Side-chain replacements in a minibinder designed against UPF0102 protein DB32_004213

The target was UPF0102 protein DB32_004213 from Myxococcota.

Target sequence: MLAMRTRAETGSEAEALVAAKLASQGFAILGRNVRVGRLELDVIARRGSMIVVCEVRARSSARIAEPVESIDRAKIARIRRATAQWLTTAGLGGVSVRFDAASVVFDQDPPRIEYYEEAF

Starting sequence of the 93-residue minibinder: MSKVEKFRRQVALDIFEALLERIAKKTGKPPVTEEEVDRMSAEEQRKQMREIFRKYLGDEDAEDIEWLLTQPLFKDLENAKFFFKELLRYLRR

Modelled complex:
């Protein structure tokens, strides 16, 4: 009965798991759910001169997963614009940016993370 | 140019192209001629571009439009003129 997660709880947990994964790889987590105007960046991390912006998707099962990659072109453009705007606000000029995607599947314990570097 | 500046410039170009593709789907008439554009300051060109984008596009594009028109790429007179003429040509399509 108490095993049910709300969509918000699952999304927040998925982002936390991805942030922990990046931290274990030596990234400093600069922010989660970072709002830029009406847009939101899920996880921002840094290692050296590289900024990673990772979009996180929570899924209850792999069987529900569609052929990946269905991040549409409009959403990609908005994430990239939000990142450009955030970098200006943060005053960062000597970094490169990598856009990653992650799927967190809650079909086991611990959940599985499917991580895609340079997804877009 | 720094890596971030190159990234920002590319994002601005991508956003402009996406907005033009959406403009091309609208039925409209250019409010000024390309000759009139040649006589405008870059500030006036940006003002006119904003008015056109806001006339034909919805609120979901508002943040993209405002961010785009503040970018250095659009403050240079020759660049602003080039982009404005492209916008007018897309309206004619």
């Amino acid at each position: 009965m108490l095993a049910m997660r709300t969509r918000a709880e699952t999304g927040s947990e998925a982002e936390a798991l991805v942030a922990a994964k990046l931290a274990s790889q030596g990234f400093a987590i600069l922010g989660r759910n970072v709002r830029v105007g009406r847009l939101e960046l899920d996880v921002i991390a840094r290692r050296g001169s590289m900024i990673v912006v990772c979009e996180v998707r929570a899924r209850s099962s792999a069987r529900i997963a569609e052929p990946v990659e269905s991040i549409d072109r409009a959403k990609i453009a908005r994430i990239r614009r939000a990142t450009a705007q955030w970098l200006t606000t943060a005053g960062l000029g000597g970094v490169s940016v990598r856009f990653d995607a992650a799927s967190v599947v809650f079909d086991q314990d611990p959940p599985r993370i499917e991580y895609y570097e340079e997804a877009f | 140019m720094s890596k971030v500046e190159k990234f920002r410039r590319q994002v601005a170009l991508d956003i402009f192209e996406a907005l033009l593709e959406r403009i091309a789907k609208k039925t409209g008439k250019p409010p000024v001629t390309e000759e009139e554009v040649d006589r405008m300051s870059a500030e006036e060109q940006r003002k006119q571009m904003r008015e056109i984008f806001r006339k034909y596009l919805g609120d979901e594009d508002a943040e993209d439009i405002e961010w785009l028109l503040t970018q250095p790429l659009f403050k240079d007179l020759e660049n602003a003129k080039f982009f404005f003429k492209e916008l007018l040509r897309y309206l004619r399509r």

All structures and effects on binding were predicted by computation, and none was measured.

The first trial made the replacement F7I in helix 1 of the binder, where Phe7 lay against target residues Arg80, Thr83, Ala84, Leu87, Val97 and Phe99. The variant was expected to be a much weaker binder than the starting design, which remained the current lead. It could not be placed reliably on the target. The shorter, branched isoleucine probably could not fill the largely nonpolar pocket that the ring had occupied between the target's helix and strand.

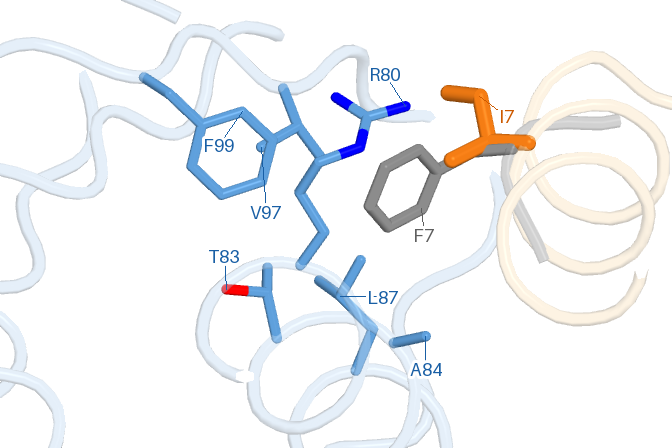
F7I laid onto the earlier design's pose, with the old side chain in gray, the new one in orange and target Arg80, Thr83, Ala84, Leu87, Val97 and Phe99 in blue. These views use one predicted model apiece and draw its polar contacts as dashes; a bond that most other predictions lack is treated as absent in the text.

The second trial combined V4L/F7Y/E21L. Beside the Phe7 pocket, binder Val4 touched target Leu87, Gly93 and Val95, while farther along helix 1 Glu21 formed a salt bridge with target Arg73. A much weaker binder was predicted. Tyr7 hydrogen-bonded to the backbone of target Arg80 but no longer packed against Thr83, Leu87 or Val97. Leu4 only grazed the target, Leu21 made no lasting contact, and binder Lys3 and Trp67 also lost packing. The added hydroxyl may have pulled the ring out of position, although its effect was not isolated.

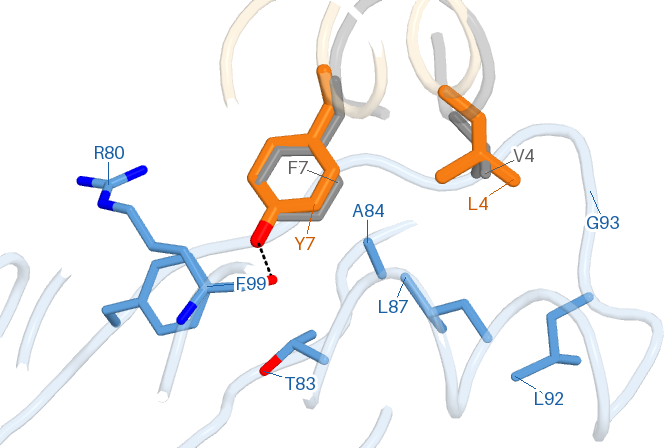
F7Y and V4L with target Arg80, Thr83, Ala84, Leu87, Leu92, Gly93 and Phe99.

In the third trial, K3Y/V4T/E21I changed binder Val4 and Glu21 again, along with Lys3, which rested on target Val95 and Ser96. Predicted binding was about the same, and the current lead was kept. Tyr3 brushed target Val95, Thr4 hydrogen-bonded to the backbone of target Gly94 and Val95, and Ile21 found no steady partner. Either the lost salt bridge mattered little or the new hydrogen bonds made up for it.

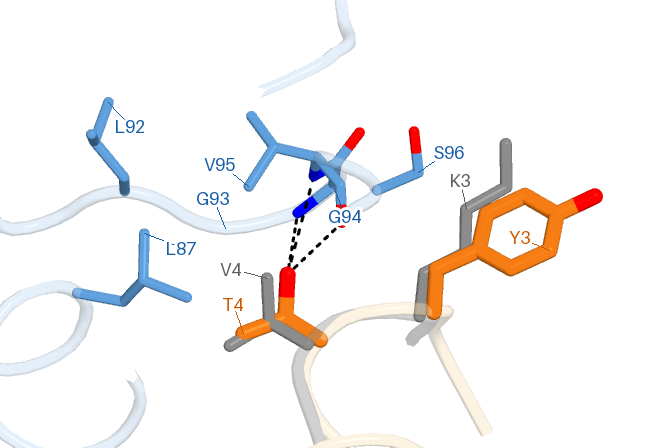
V4T and K3Y with target Leu87 and the stretch from Leu92 to Ser96.

The fourth trial, I15A, shortened a helix 1 side chain that lay against target Ala77 and Arg81. This design was expected to be a far weaker binder, and no dependable model of its complex emerged. Binder Ile15 presumably supplied hydrophobic cover for the target's alanine and the aliphatic stem of its arginine, which a lone methyl group could not provide.

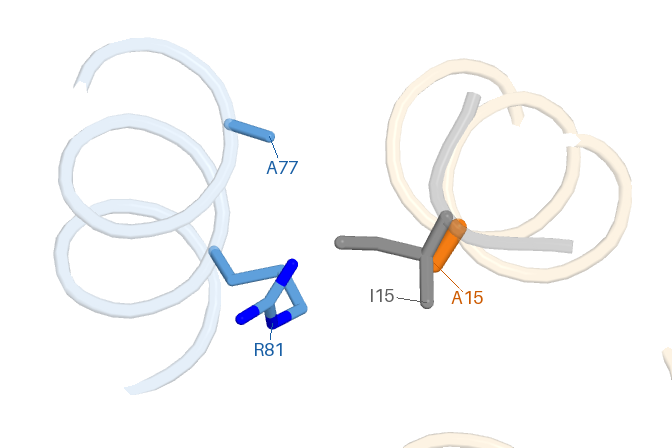
I15A with target Ala77 and Arg81.

The fifth trial moved to binder helix 4 with E63H. Glu63 packed against the target loop at Gly37 and Arg38, hydrogen-bonded to the Arg38 backbone, and formed salt bridges with Arg38 and Arg81. The prediction was for a much weaker binder, with no well-defined bound arrangement. Histidine is mostly uncharged at neutral pH and was probably a poor substitute for a carboxylate held between arginines.

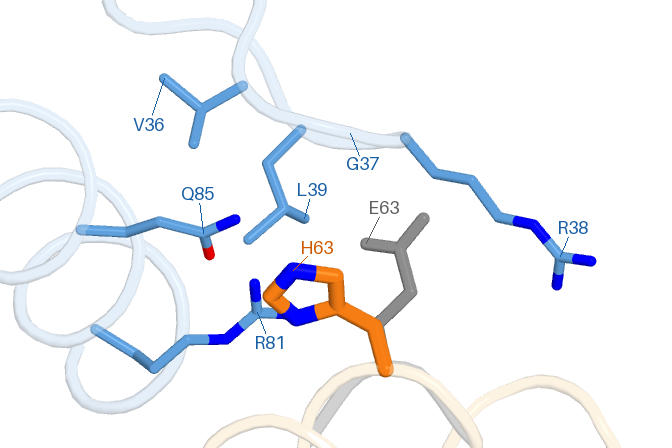
E63H laid onto the earlier design's pose, with target Val36 to Leu39, Arg81 and Gln85.

F7L/V11L/E60G, the sixth trial, replaced the binder's pocket-filling Phe7, its Val11, which touched target Arg80, Arg81 and Ala84, and its loop residue Glu60, which just reached target Arg78. The combination was expected to be a far weaker binder. Its position on the target was uncertain. Loss of the aromatic ring was a plausible cause, but extra bulk at position 11 or a more flexible loop could have contributed.

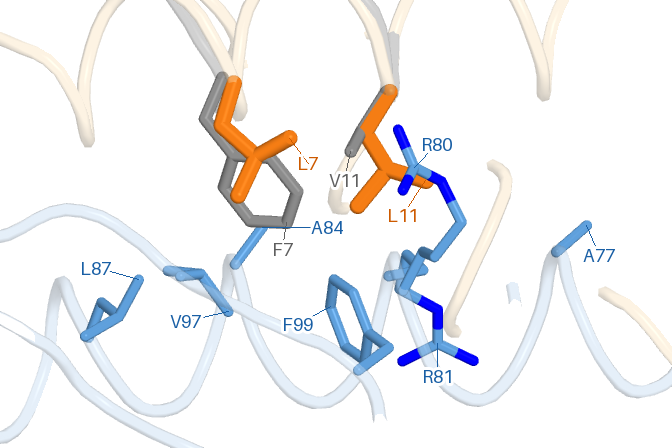
F7L and V11L laid onto the earlier design's pose, with target Ala77, Arg80, Arg81, Ala84, Leu87, Val97 and Phe99.

The seventh trial made V11A alone, trimming the binder valine that faced target Arg80, Arg81 and Ala84. The result was expected to be a stronger binder and became the current lead. Ala11 touched only target Arg80, while binder Ile15 gained contact with target Arg78. Binder Glu21 lost its salt bridge, and Trp67 lost contact with target Ala84. A smaller side chain may have let helix 1 settle more comfortably against the target helix.

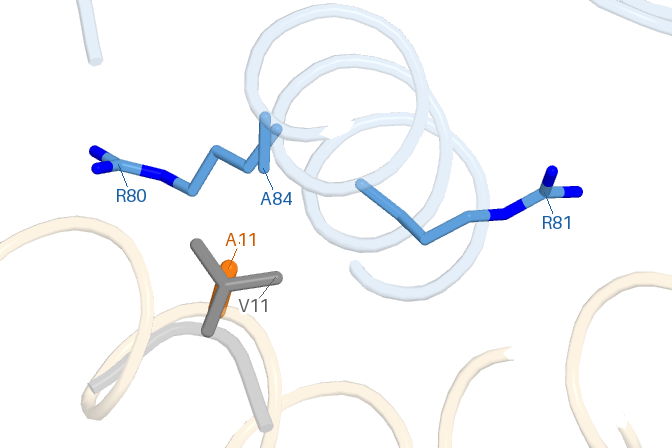
V11A with target Arg80, Arg81 and Ala84.

In the eighth trial, D14S replaced a helix 1 aspartate that rested against target Ala77. A much weaker binder than the current lead was predicted, and the complex could not be modelled with confidence. Removing a negative charge near an arginine-rich surface might have been costly, but Asp14 had formed no salt bridge with the target, and its contacts did not explain so large an effect.

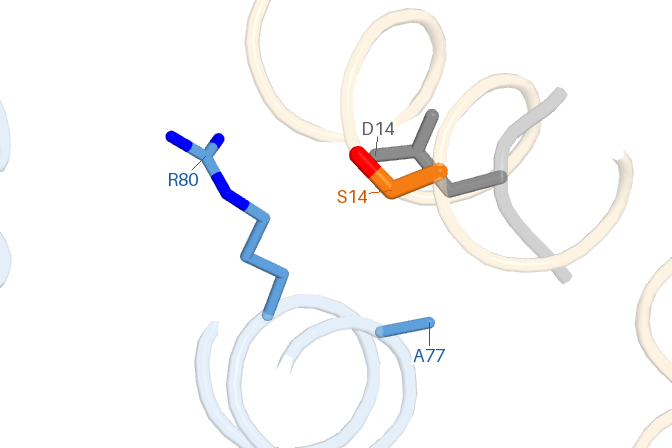
D14S with target Ala77 and Arg80.

The ninth trial introduced F7H/I15L/E60V. In the current lead, Phe7 filled its pocket, Ile15 touched target Ala77, Arg78 and Arg81, and Glu60 made a backbone hydrogen bond to target Arg78. This variant was expected to be a far weaker binder. No reliable placement was found for it. A smaller, more polar ring probably suited the pocket poorly, though the other replacements could have shared responsibility.

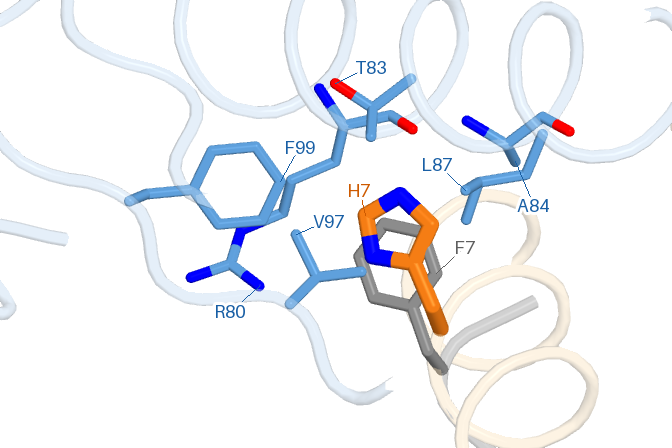
F7H laid onto the earlier design's pose, with target Arg80, Thr83, Ala84, Leu87, Val97 and Phe99.

The tenth trial, D61F, replaced a binder loop aspartate that formed a salt bridge with target Arg78. Expected to be a stronger binder, this design took over as the current lead. Phe61 packed against the same arginine, binder Ala18 gained contact with target Ala74, and binder Arg22 no longer sat near the like charge of target Arg78. Aromatic rings pair well with arginine, and this packing, together with reduced repulsion, may have outweighed an exposed salt bridge.

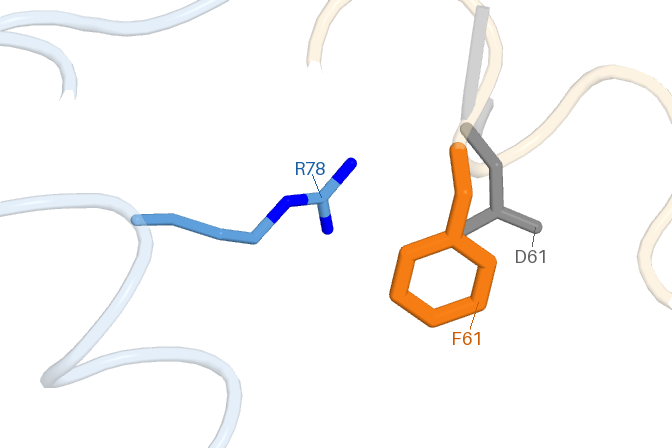
D61F with target Arg78.

K3I followed in the eleventh trial, at a binder lysine that by then only skimmed target Val95 and Ser96. The prediction was for a much weaker binder, without a trustworthy bound structure. Such light contacts did not account for the loss, particularly as tyrosine had been tolerated here in an earlier combination.

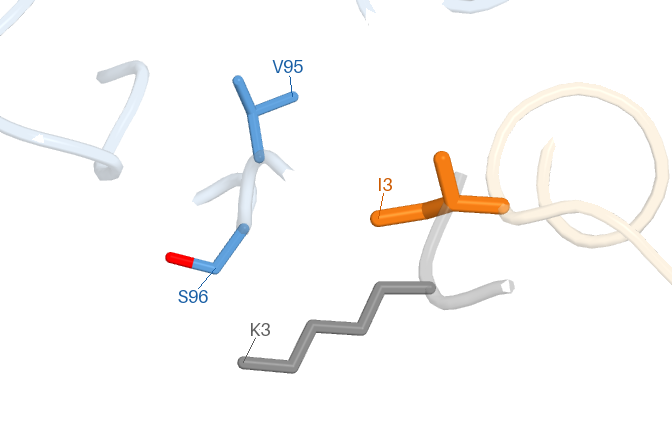
K3I with target Val95 and Ser96.

The twelfth trial combined K6R/I15V/S41T. Of these binder positions, only Ile15 touched the target consistently, at Ala77, Arg78 and Arg81. The variant was expected to be a weaker binder and was set aside. Val15 reached only target Ala77, and Arg6 and Thr41 of the binder made no stable contacts. Lost packing against the arginines was the likeliest reason, in keeping with I15A, although I15V was not tested alone.

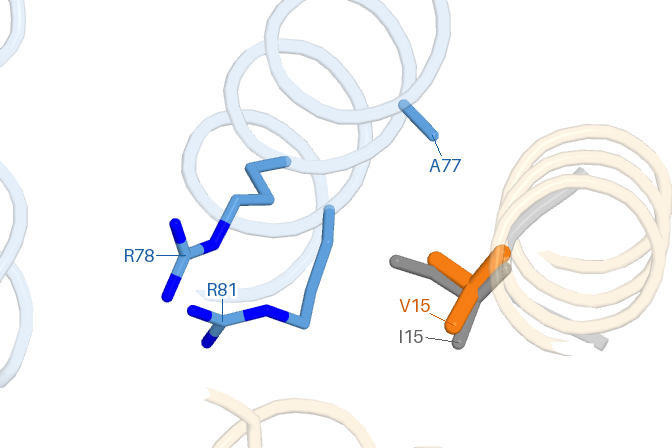
I15V with target Ala77, Arg78 and Arg81.

In the thirteenth trial the replacements were R8I/D14S/E78R. Binder Arg8 hydrogen-bonded to target Thr88, binder Asp14 touched target Ala77, and Glu78 in binder helix 5 had no steady target contact. A stronger binder was predicted, and all three replacements passed into the current lead. Ile8 packed against target Ala84, as binder Trp67 now did again. Ser14 still touched target Ala77, while the binder's new Arg78 found no target partner. Better hydrophobic cover of target Ala84 may have helped, but no single replacement could be credited. Since D14S alone had been strongly unfavorable in an earlier design, its effect appeared to depend on the surrounding sequence.

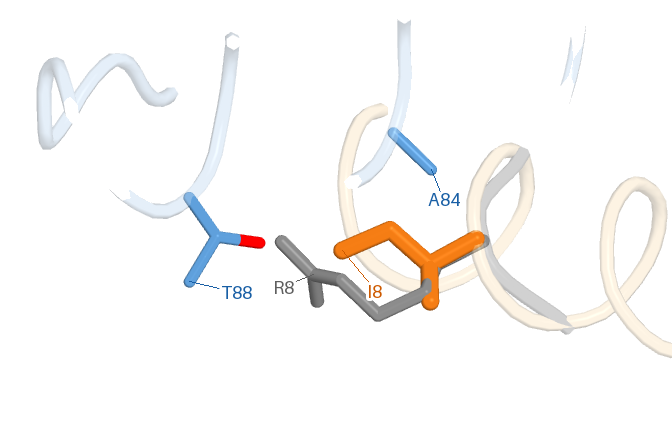
R8I with target Ala84 and Thr88.

The fourteenth trial, E60D, shortened the binder loop residue that made a backbone hydrogen bond to target Arg78. Expected binding was essentially unchanged, so the replacement was not carried forward. Asp60 kept the hydrogen bond and added a salt bridge to the same arginine, whose benefit was perhaps offset by the cost of removing water from the charges.

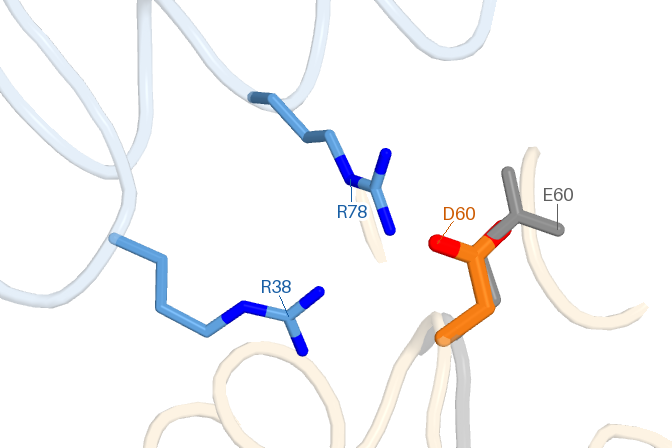
E60D with target Arg38 and Arg78.

The fifteenth trial applied E63L to the binder glutamate that lay against target Gly37 and bridged Arg38 and Arg81. This was expected to give a weaker binder. Leu63 preserved the packing against the target loop but had neither the hydrogen bond nor the salt bridges. Together with E63H, this suggested that the site favored a carboxylate over a side chain that merely occupied the space.

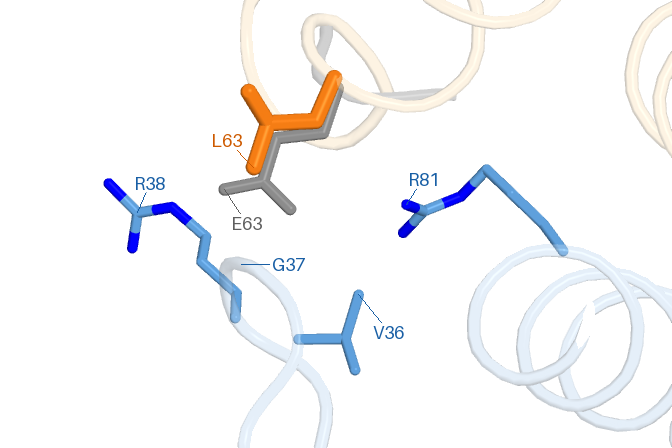
E63L with target Val36, Gly37, Arg38 and Arg81.

In the sixteenth trial, F7R replaced the binder ring that still contacted target Arg80, Thr83, Ala84, Leu87, Val97 and Phe99. The design was expected to be a much weaker binder. Arg7 kept packing only against target Ala84 and Leu87 and hydrogen-bonded to the backbone of Gly93 and Val95. Binder Lys3 and Phe61 found new partners, but Ile8 lost target Ala84 and Glu63 lost its salt bridge to target Arg38. The charged group apparently turned toward the loop, leaving the pocket underfilled.

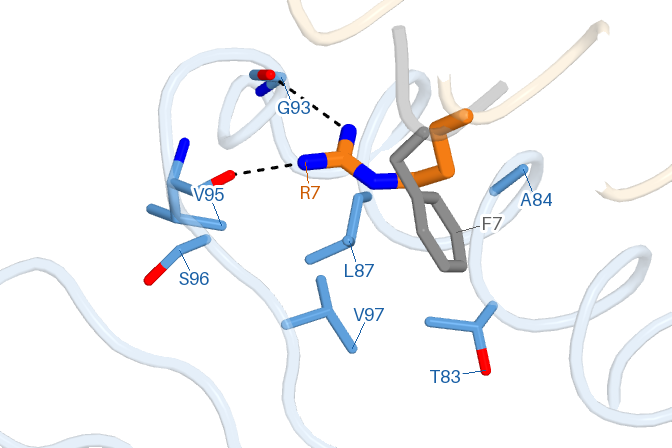
F7R with target Thr83, Ala84, Leu87, Gly93, Val95, Ser96 and Val97.

The seventeenth trial made E21D at binder Glu21, which in the current lead was again paired with target Arg73. Neither a stronger nor a weaker binder was expected, and glutamate was retained. Asp21 maintained the salt bridge, suggesting that side-chain length mattered little here.

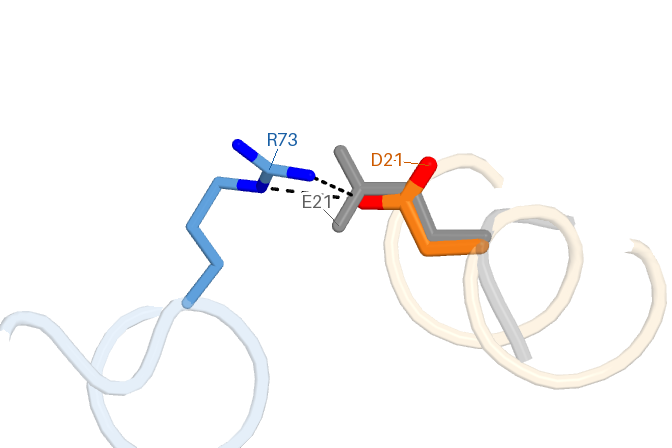
E21D with target Arg73.

The best design overall was that of the thirteenth trial, carrying R8I/V11A/D14S/D61F/E78R. It was expected to be a much stronger binder than the starting design, and its interface was modelled with confidence.

Final sequence: MSKVEKFIRQAALSIFEALLERIAKKTGKPPVTEEEVDRMSAEEQRKQMREIFRKYLGDEFAEDIEWLLTQPLFKDLRNAKFFFKELLRYLRR

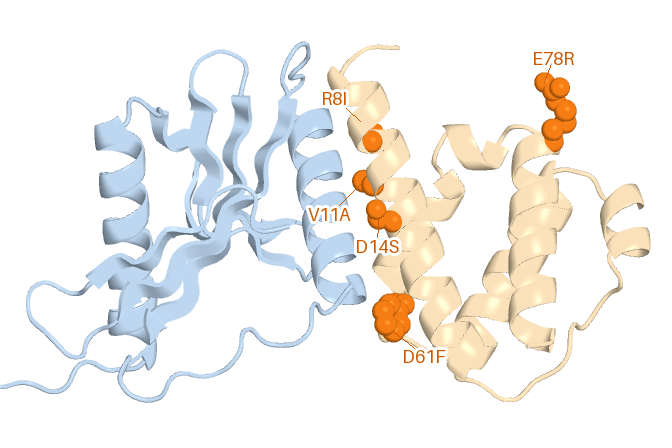
The final complex, with the target in pale blue, the binder in pale orange and the side chains that differ from the start as orange spheres.

Taken together, the predictions favored a binder that combined close nonpolar packing along helix 1 with acidic side chains on helix 4. Binder Phe7 appeared to be the anchor, since every design with an aliphatic, more polar or charged residue there fared much worse. Position 11 favored a small alanine, whereas position 15 favored the full reach of isoleucine. Glu63 supplied the preferred negative charge between target Arg38 and Arg81, flanked by binder Asp64 and Trp67, which were never varied. At binder position 61, an aromatic ring against target Arg78 was preferred to an acid. Hydrophobic Ile8 and small Ser14 were supported only as part of a combination, and positions 21 and 60 accepted either acidic residue. The predictions argued against replacing binder Phe7, shortening Ile15, neutralizing Glu63, placing isoleucine at position 3 or making D14S alone.